The target is a bacterial Pleckstrin homology domain-containing protein.

Target sequence: MNCIAVLPYYKVQREVKGLAQEILQSDRSMILYSDKIVTKYRQFNITEVFDMSFRRMGNEGGFFYLHTSTGVYPYMVNIDPKPFIQTFRTMTTQKLT

Starting minibinder: SAFRIEGRLSDGELREAARELRRLVREYERTGDAAILEEAKRLRKGLIRAGMRIMRSPRLAGLRQRLREALIDFFERAYPEYMFAAD

A model of the two together, with the target as the first chain:
Amino acid sequence: MNCIAVLPYYKVQREVKGLAQEILQSDRSMILYSDKIVTKYRQFNITEVFDMSFRRMGNEGGFFYLHTSTGVYPYMVNIDPKPFIQTFRTMTTQKLT
Amino acid sequence: SAFRIEGRLSDGELREAARELRRLVREYERTGDAAILEEAKRLRKGLIRAGMRIMRSPRLAGLRQRLREALIDFFERAYPEYMFAAD
């Protein structure tokens, strides 16, 4: 199965250890295939994803959103996701299969 | 509930529903009223179905934008603790 596009995203977790807190950042990838979108812990059939959008929170990063039949899924990104979004839109309006 | 989305809404009705969802979720944020949240959830389900229906229509890009904004606004105000938990 051929990867069509990749969007790096990250997750930040706060862990409490005694009186201290630790900030953990995990770098992850969202991968666009012709029939699905795959993240670390989720897979979406492409037909259940009806849109994508981005809210910039600073110079380049912000929140990327998948709009799906089960609701909105937010992902933190630190690069501009517009190329990934455009690839998705081009793919789904051109009936690639 | 004031909004029942059993049939297909017109473009104008979808615009109004998106505006109403934003109003409801802001009222919920202000009051904490669970009945308002439940009404907002029902309207949200209808807007998701509409988004699926119009997802590939270039003519309806402006309406899709309104639906996206309302659905994000709902998520952020009703479930702010989940902004960092999607994965």

Every structure and binding effect described here was predicted by computation, not measured.

The first round tested L71F, which scored far below the starting design. Leu71, on binder helix 3, had only grazed the target's Phe50 and Val72, and with phenylalanine there the binder could not be placed reliably. Light contact need not imply spare room, and the rigid ring may not have fitted where leucine did. The starting design remained the incumbent.

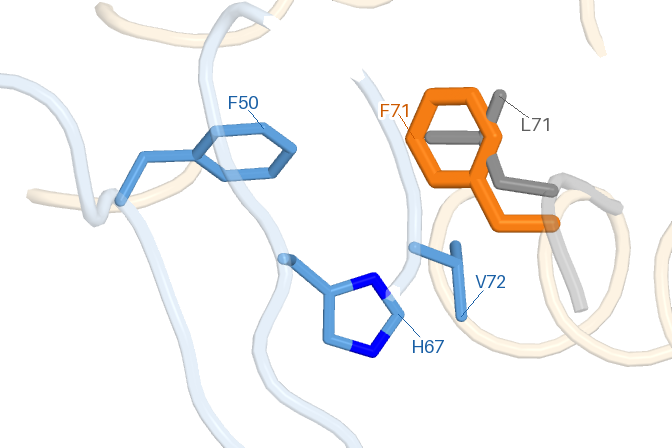
L71F laid onto the earlier pose, with the old side chain in gray, the new one in orange, and target Phe50, His67 and Val72 in blue. Dashes in these pictures mark polar contacts in a single prediction; the text follows the consensus of the predictions, so the two can differ.

In the second round, E76Q brought a large predicted loss. Glu76, also on binder helix 3, had formed a salt bridge with target Arg55 and a hydrogen bond with target Tyr65. Glutamine keeps roughly the same shape and can still form hydrogen bonds, so the missing negative charge was the likely cause, although the variant gave no dependable complex to inspect.

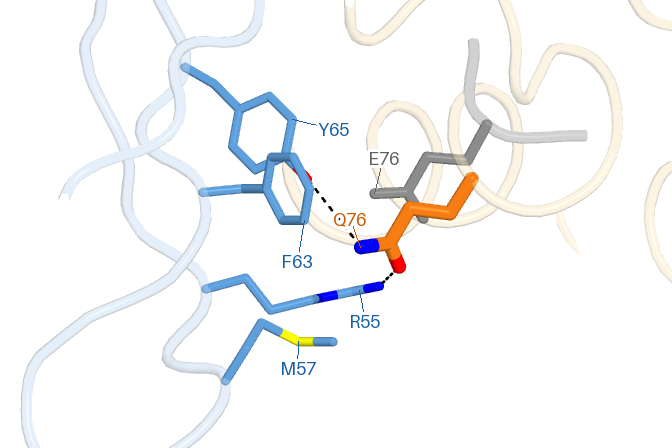
E76Q beside target Arg55, Met57, Phe63 and Tyr65.

The third round introduced R56N+Y82L, and predicted binding was improved. In a binder loop, Arg56 had rested against target Thr92; the shorter, neutral asparagine hydrogen-bonded to that threonine and also lay against target Leu96. Binder residue 82, on helix 4, only brushed target Pro74 as either tyrosine or leucine, while binder Met52 lost its contact with target Glu48. The new interactions suggested a role for Asn56, but neither substitution was tested alone. Both passed into the new incumbent.

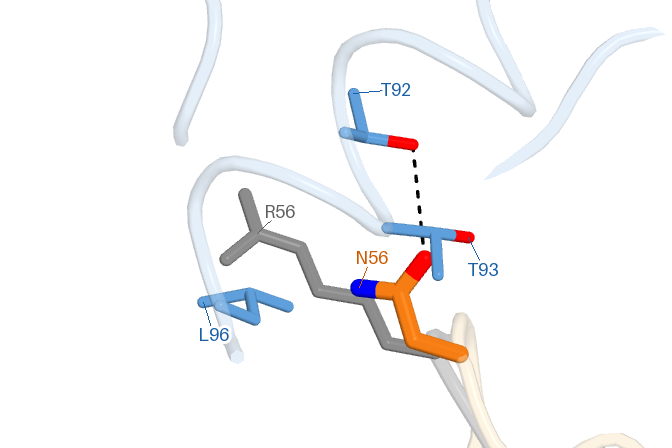
R56N near target Thr92, Thr93 and Leu96.

Round four repeated L71F on this background, where it was predicted to be strongly deleterious. Binder Leu71 had lain at the margin of contact with target Phe50, His67 and Val72, and the variant again lacked a well-defined binding mode. The changes at binder positions 56 and 82 had apparently done nothing to accommodate the ring.

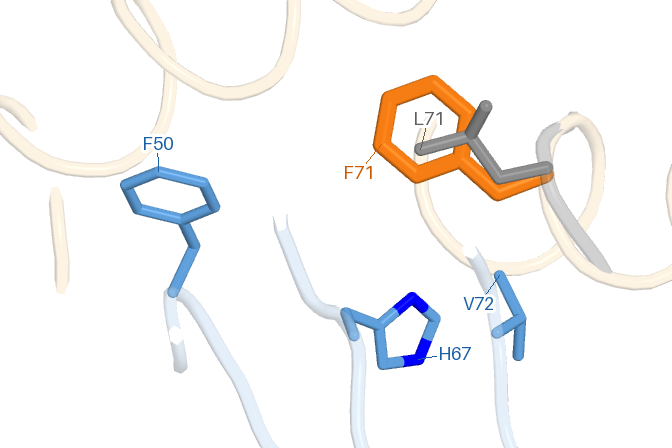
L71F among target Phe50, His67 and Val72.

M52L+M83F, in round five, was predicted to destabilize the complex greatly. On binder helix 2, Met52 had contacted target Phe50 and Ser69; leucine kept Phe50 and exchanged Ser69 for Glu48 and Val49. On helix 4, Met83 had nestled against target Phe63 and Tyr65, whereas phenylalanine found no lasting partner. Binder Phe75 also lost target Pro74, and binder Glu76 lost both its salt bridge and its hydrogen bond. A ring at position 83 may have disturbed a region that suited flexible methionine, though the paired substitutions left the blame uncertain.

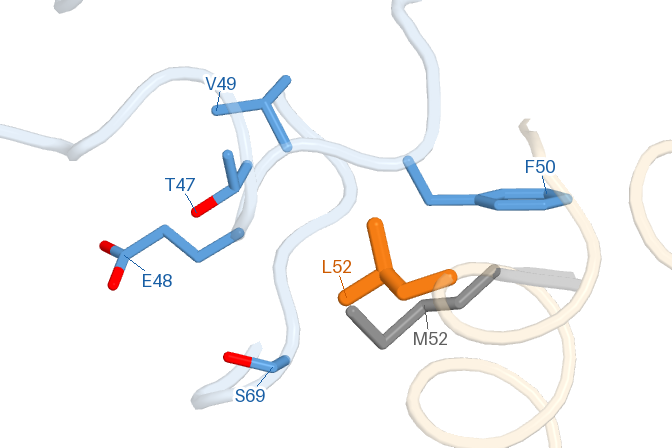
M52L with target Glu48, Val49, Phe50 and Ser69.

With I48F in round six, predicted binding was sharply reduced. Ile48 of binder helix 2 had sat against target Phe50 and Ser69, and no trustworthy arrangement emerged for its replacement. Both side chains are hydrophobic, which pointed to size or shape as the difficulty.

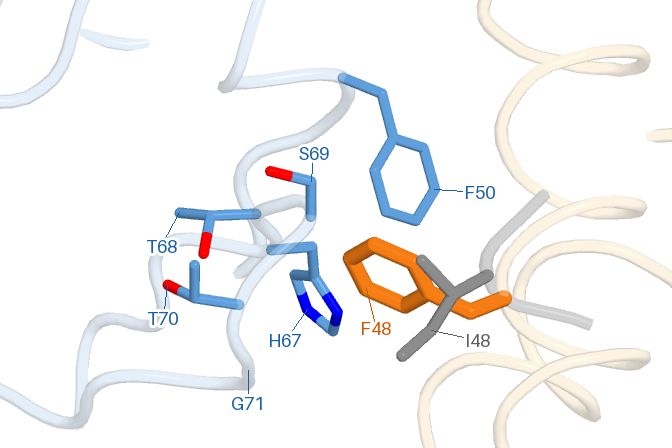
I48F beside target Phe50, His67 and the loop around Ser69.

Round seven, F75S, scored far below the incumbent. Phe75 on binder helix 3 had covered target Val72 and Pro74, but serine scarcely reached Val72. On helix 4, binder Phe84 also parted from target Phe63 and Met76, and binder Ala85 lost a backbone hydrogen bond to target Lys11. A small polar group probably left the nonpolar patch poorly covered and loosened the neighboring helix.

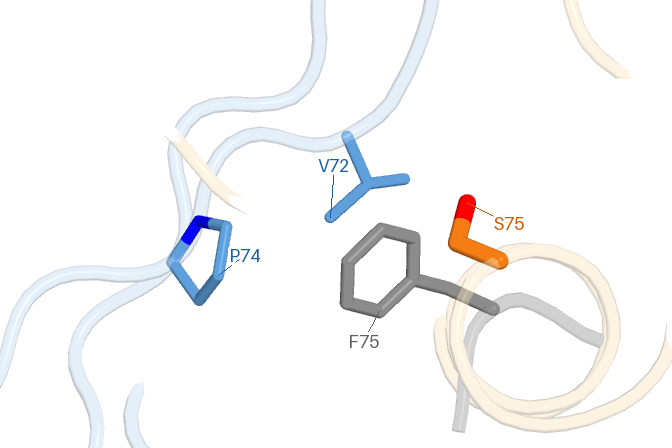
F75S opposite target Val72 and Pro74.

A large predicted loss followed R68Y in round eight. Arg68, on binder helix 3, had lain along target Asp51 and His67 and formed a salt bridge with the aspartate, despite the nearby positive charge of target Arg89. The tyrosine variant could not be positioned with confidence. Any relief from repulsion was presumably outweighed by losing the ion pair or by having to fit a stiff ring.

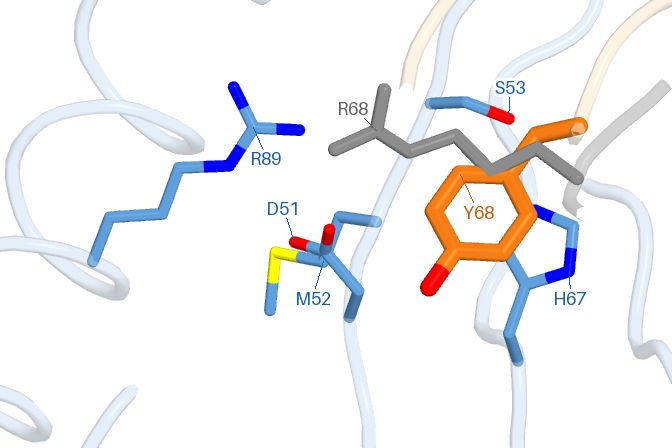
R68Y near target Asp51, Ser53, His67 and Arg89.

In round nine, G51L was predicted to be highly deleterious. Gly51 on binder helix 2 had made only glancing contact with target Phe50. Leucine generally favors a helix more than glycine does, yet this variant yielded no reliable complex. The absence of a side chain may have been what let the helix approach the target closely.

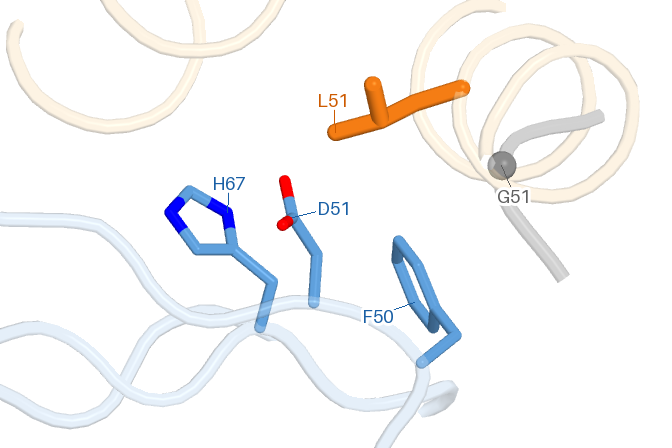
G51L facing target Phe50, Asp51 and His67.

Round ten combined R68V+I72F and greatly reduced predicted binding. Valine could not reproduce the salt bridge from binder Arg68 to target Asp51. One turn along helix 3, phenylalanine added bulk where Ile72 had fitted against target Tyr65 and His67. Either substitution could have been responsible, and the modelled complex was too uncertain to distinguish them.

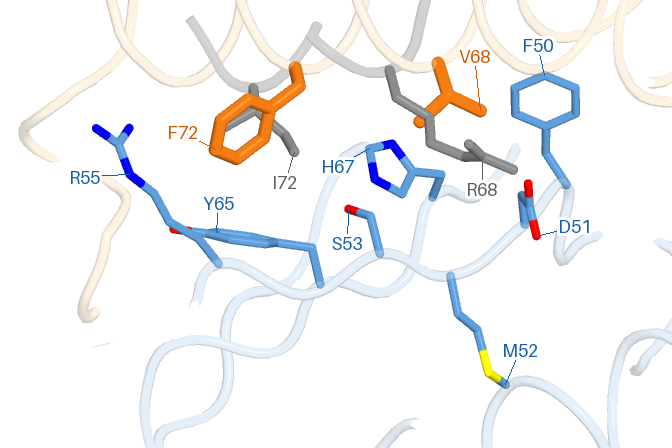
R68V+I72F with target Asp51, Ser53, Tyr65 and His67.

The pair in round eleven, I48R+M55F, scored far below the incumbent. Ile48 and Met55, both on binder helix 2, had leaned on target Phe50, with Ile48 also meeting target Ser69. The variant had no convincing placement. Introducing a charge and a rigid ring around the same aromatic residue plausibly spoiled a hydrophobic fit, but their separate costs were unknown.

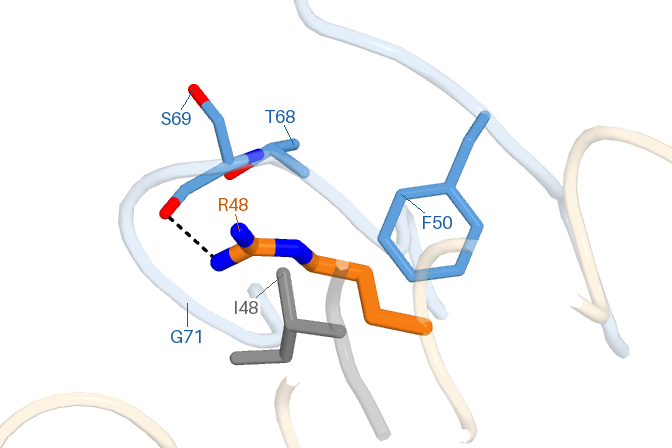
I48R beside target Phe50, Thr68, Ser69 and Gly71.

Round twelve tested F75L and produced a large predicted gain. Leucine at binder position 75 engaged target Val72 and Pro74, as phenylalanine had, and the binder's terminal Asp87 regained a salt bridge with target Arg28 seen in the starting design. These contacts did not readily explain so large an effect. Taken with the serine result, it suggested that the site needed a hydrophobic side chain but accommodated a medium aliphatic one better than a ring. Leu75 was carried forward in the new incumbent.

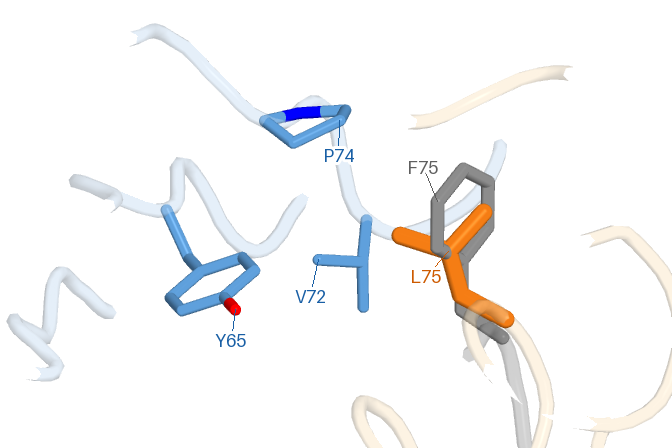
F75L near target Tyr65, Val72 and Pro74.

In round thirteen, M52F was predicted to stabilize the complex. Phenylalanine on binder helix 2 retained methionine's contacts with target Phe50 and Ser69 and added Glu48 and Val49. On helix 3, binder Arg68 now reached target Ser53, and binder Leu71 settled against target Phe50. The broad ring seemed to span a surface that methionine and leucine had each covered only in part. This variant became the incumbent.

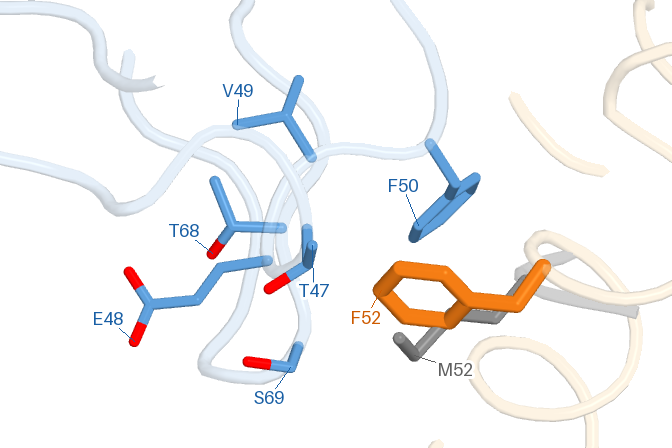
M52F among target Glu48, Val49, Phe50 and Ser69.

Predicted binding was severely reduced by L71G in round fourteen. Removing the binder's leucine side chain took away its contact with target Phe50, and no credible bound arrangement remained. Glycine may have left a cavity, weakened helix 3, or both. Since phenylalanine had also fared badly, the position appeared to prefer an intermediate size.

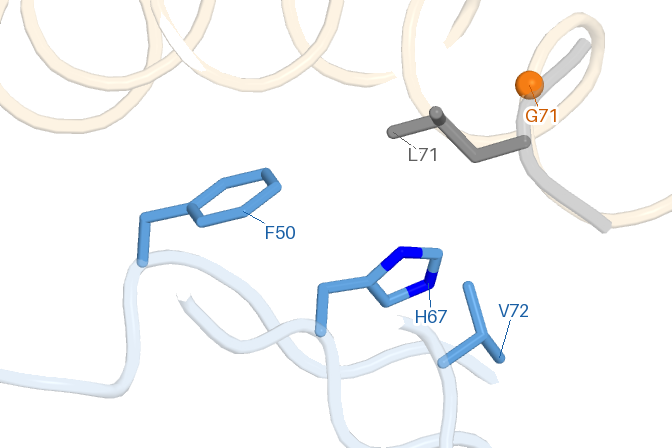
L71G laid onto the earlier pose, with target Phe50, His67 and Val72.

Round fifteen, F52H+M55A, gave a predicted loss. Histidine at binder position 52 held on to target Phe50 but gave up Glu48, Val49 and Ser69. Alanine at position 55 likewise kept Phe50, without Met55's contact with target Thr92 or its backbone hydrogen bond to target Arg89. Packing was also lost between binder Arg68 and target Asp51, and between binder Leu71 and target Phe50. Thinner nonpolar coverage probably accounted for the joint effect, even though binder Arg64 was no longer close to the like charge of target Arg89.

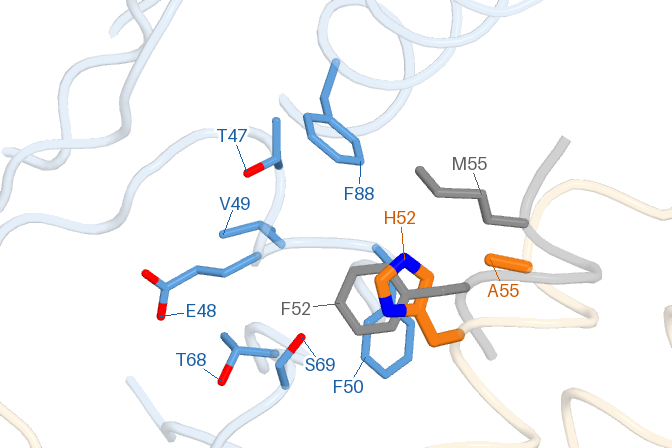
F52H+M55A with target Glu48, Val49, Phe50, Ser69 and Phe88.

L71H+E76V, in round sixteen, was predicted to be strongly destabilizing. On binder helix 3, a polar ring replaced the leucine next to target Phe50, and valine removed the carboxylate that had engaged target Arg55 and Tyr65. The binding geometry was left unresolved. Both positions had been sensitive to single substitutions, so both may have contributed.

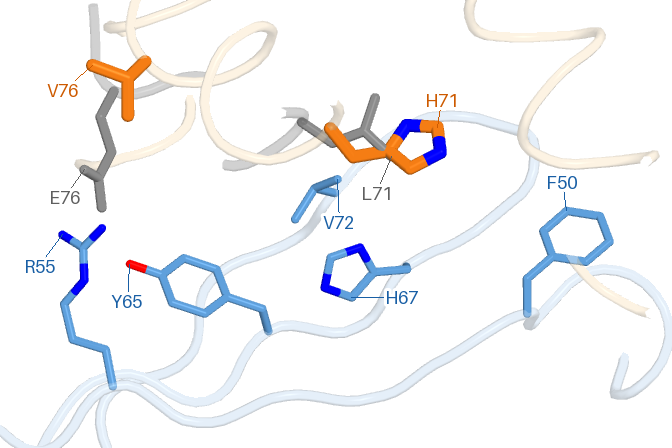
L71H+E76V near target Phe50, Arg55, Tyr65 and Val72.

Round seventeen tried G51L+N56R, which scored far below the incumbent. Binder Gly51 had skimmed target Phe50 and binder Asn56 had rested on target Leu96, but the variant's contacts could not be established. G51L had been very costly alone, whereas Arg56 had been compatible with the starting complex, making the leucine the likelier cause.

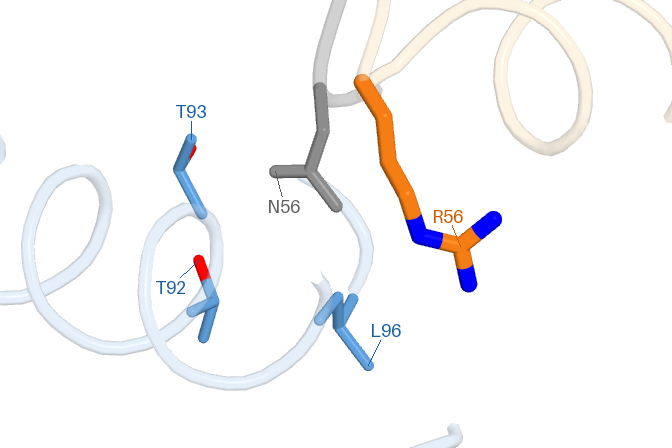
N56R beside target Thr92, Thr93 and Leu96.

The best design was therefore the incumbent from round thirteen, carrying M52F+R56N+F75L+Y82L. It scored far above the starting design, and its interface was predicted with confidence.

Final sequence: SAFRIEGRLSDGELREAARELRRLVREYERTGDAAILEEAKRLRKGLIRAGFRIMNSPRLAGLRQRLREALIDFLERAYPELMFAAD

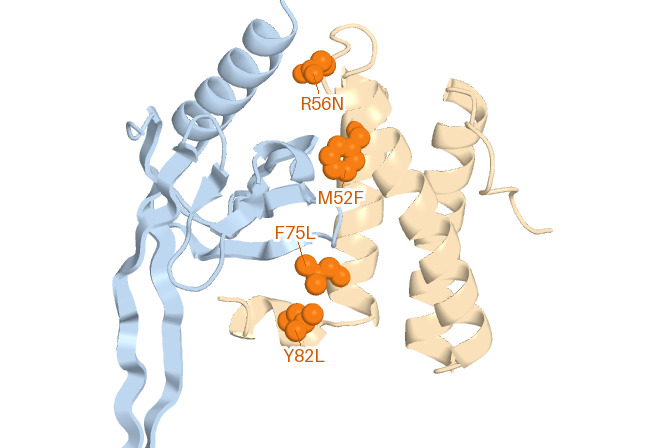
The whole final complex, with the target in pale blue, the binder in pale orange and the side chains that differ from the start as orange spheres.

The predictions favored a binder that surrounded target Phe50 with closely fitted hydrophobic residues: Ile48, an aromatic Phe52, Met55 and Leu71, with Gly51 apparently providing clearance. The target's Val72 and Pro74 were best served by leucine at binder position 75. Charge complementarity accompanied this packing, with binder Arg68 paired to target Asp51 and binder Glu76 to target Arg55. The best design also kept binder Ile72 against target Tyr65 and His67, binder Met83 and Phe84 against target Phe63, and binder Asn56 beside target Leu96, although none of these was tested in isolation.

The changes to avoid in the binder were added bulk at positions 48, 51 and 71, glycine at 71, serine at 75, and neutral replacements for the charges at 68 and 76. Of the aromatic rings introduced singly, only Phe52 was predicted to be beneficial; at positions 48, 71 and 75, the predictions preferred a medium aliphatic side chain.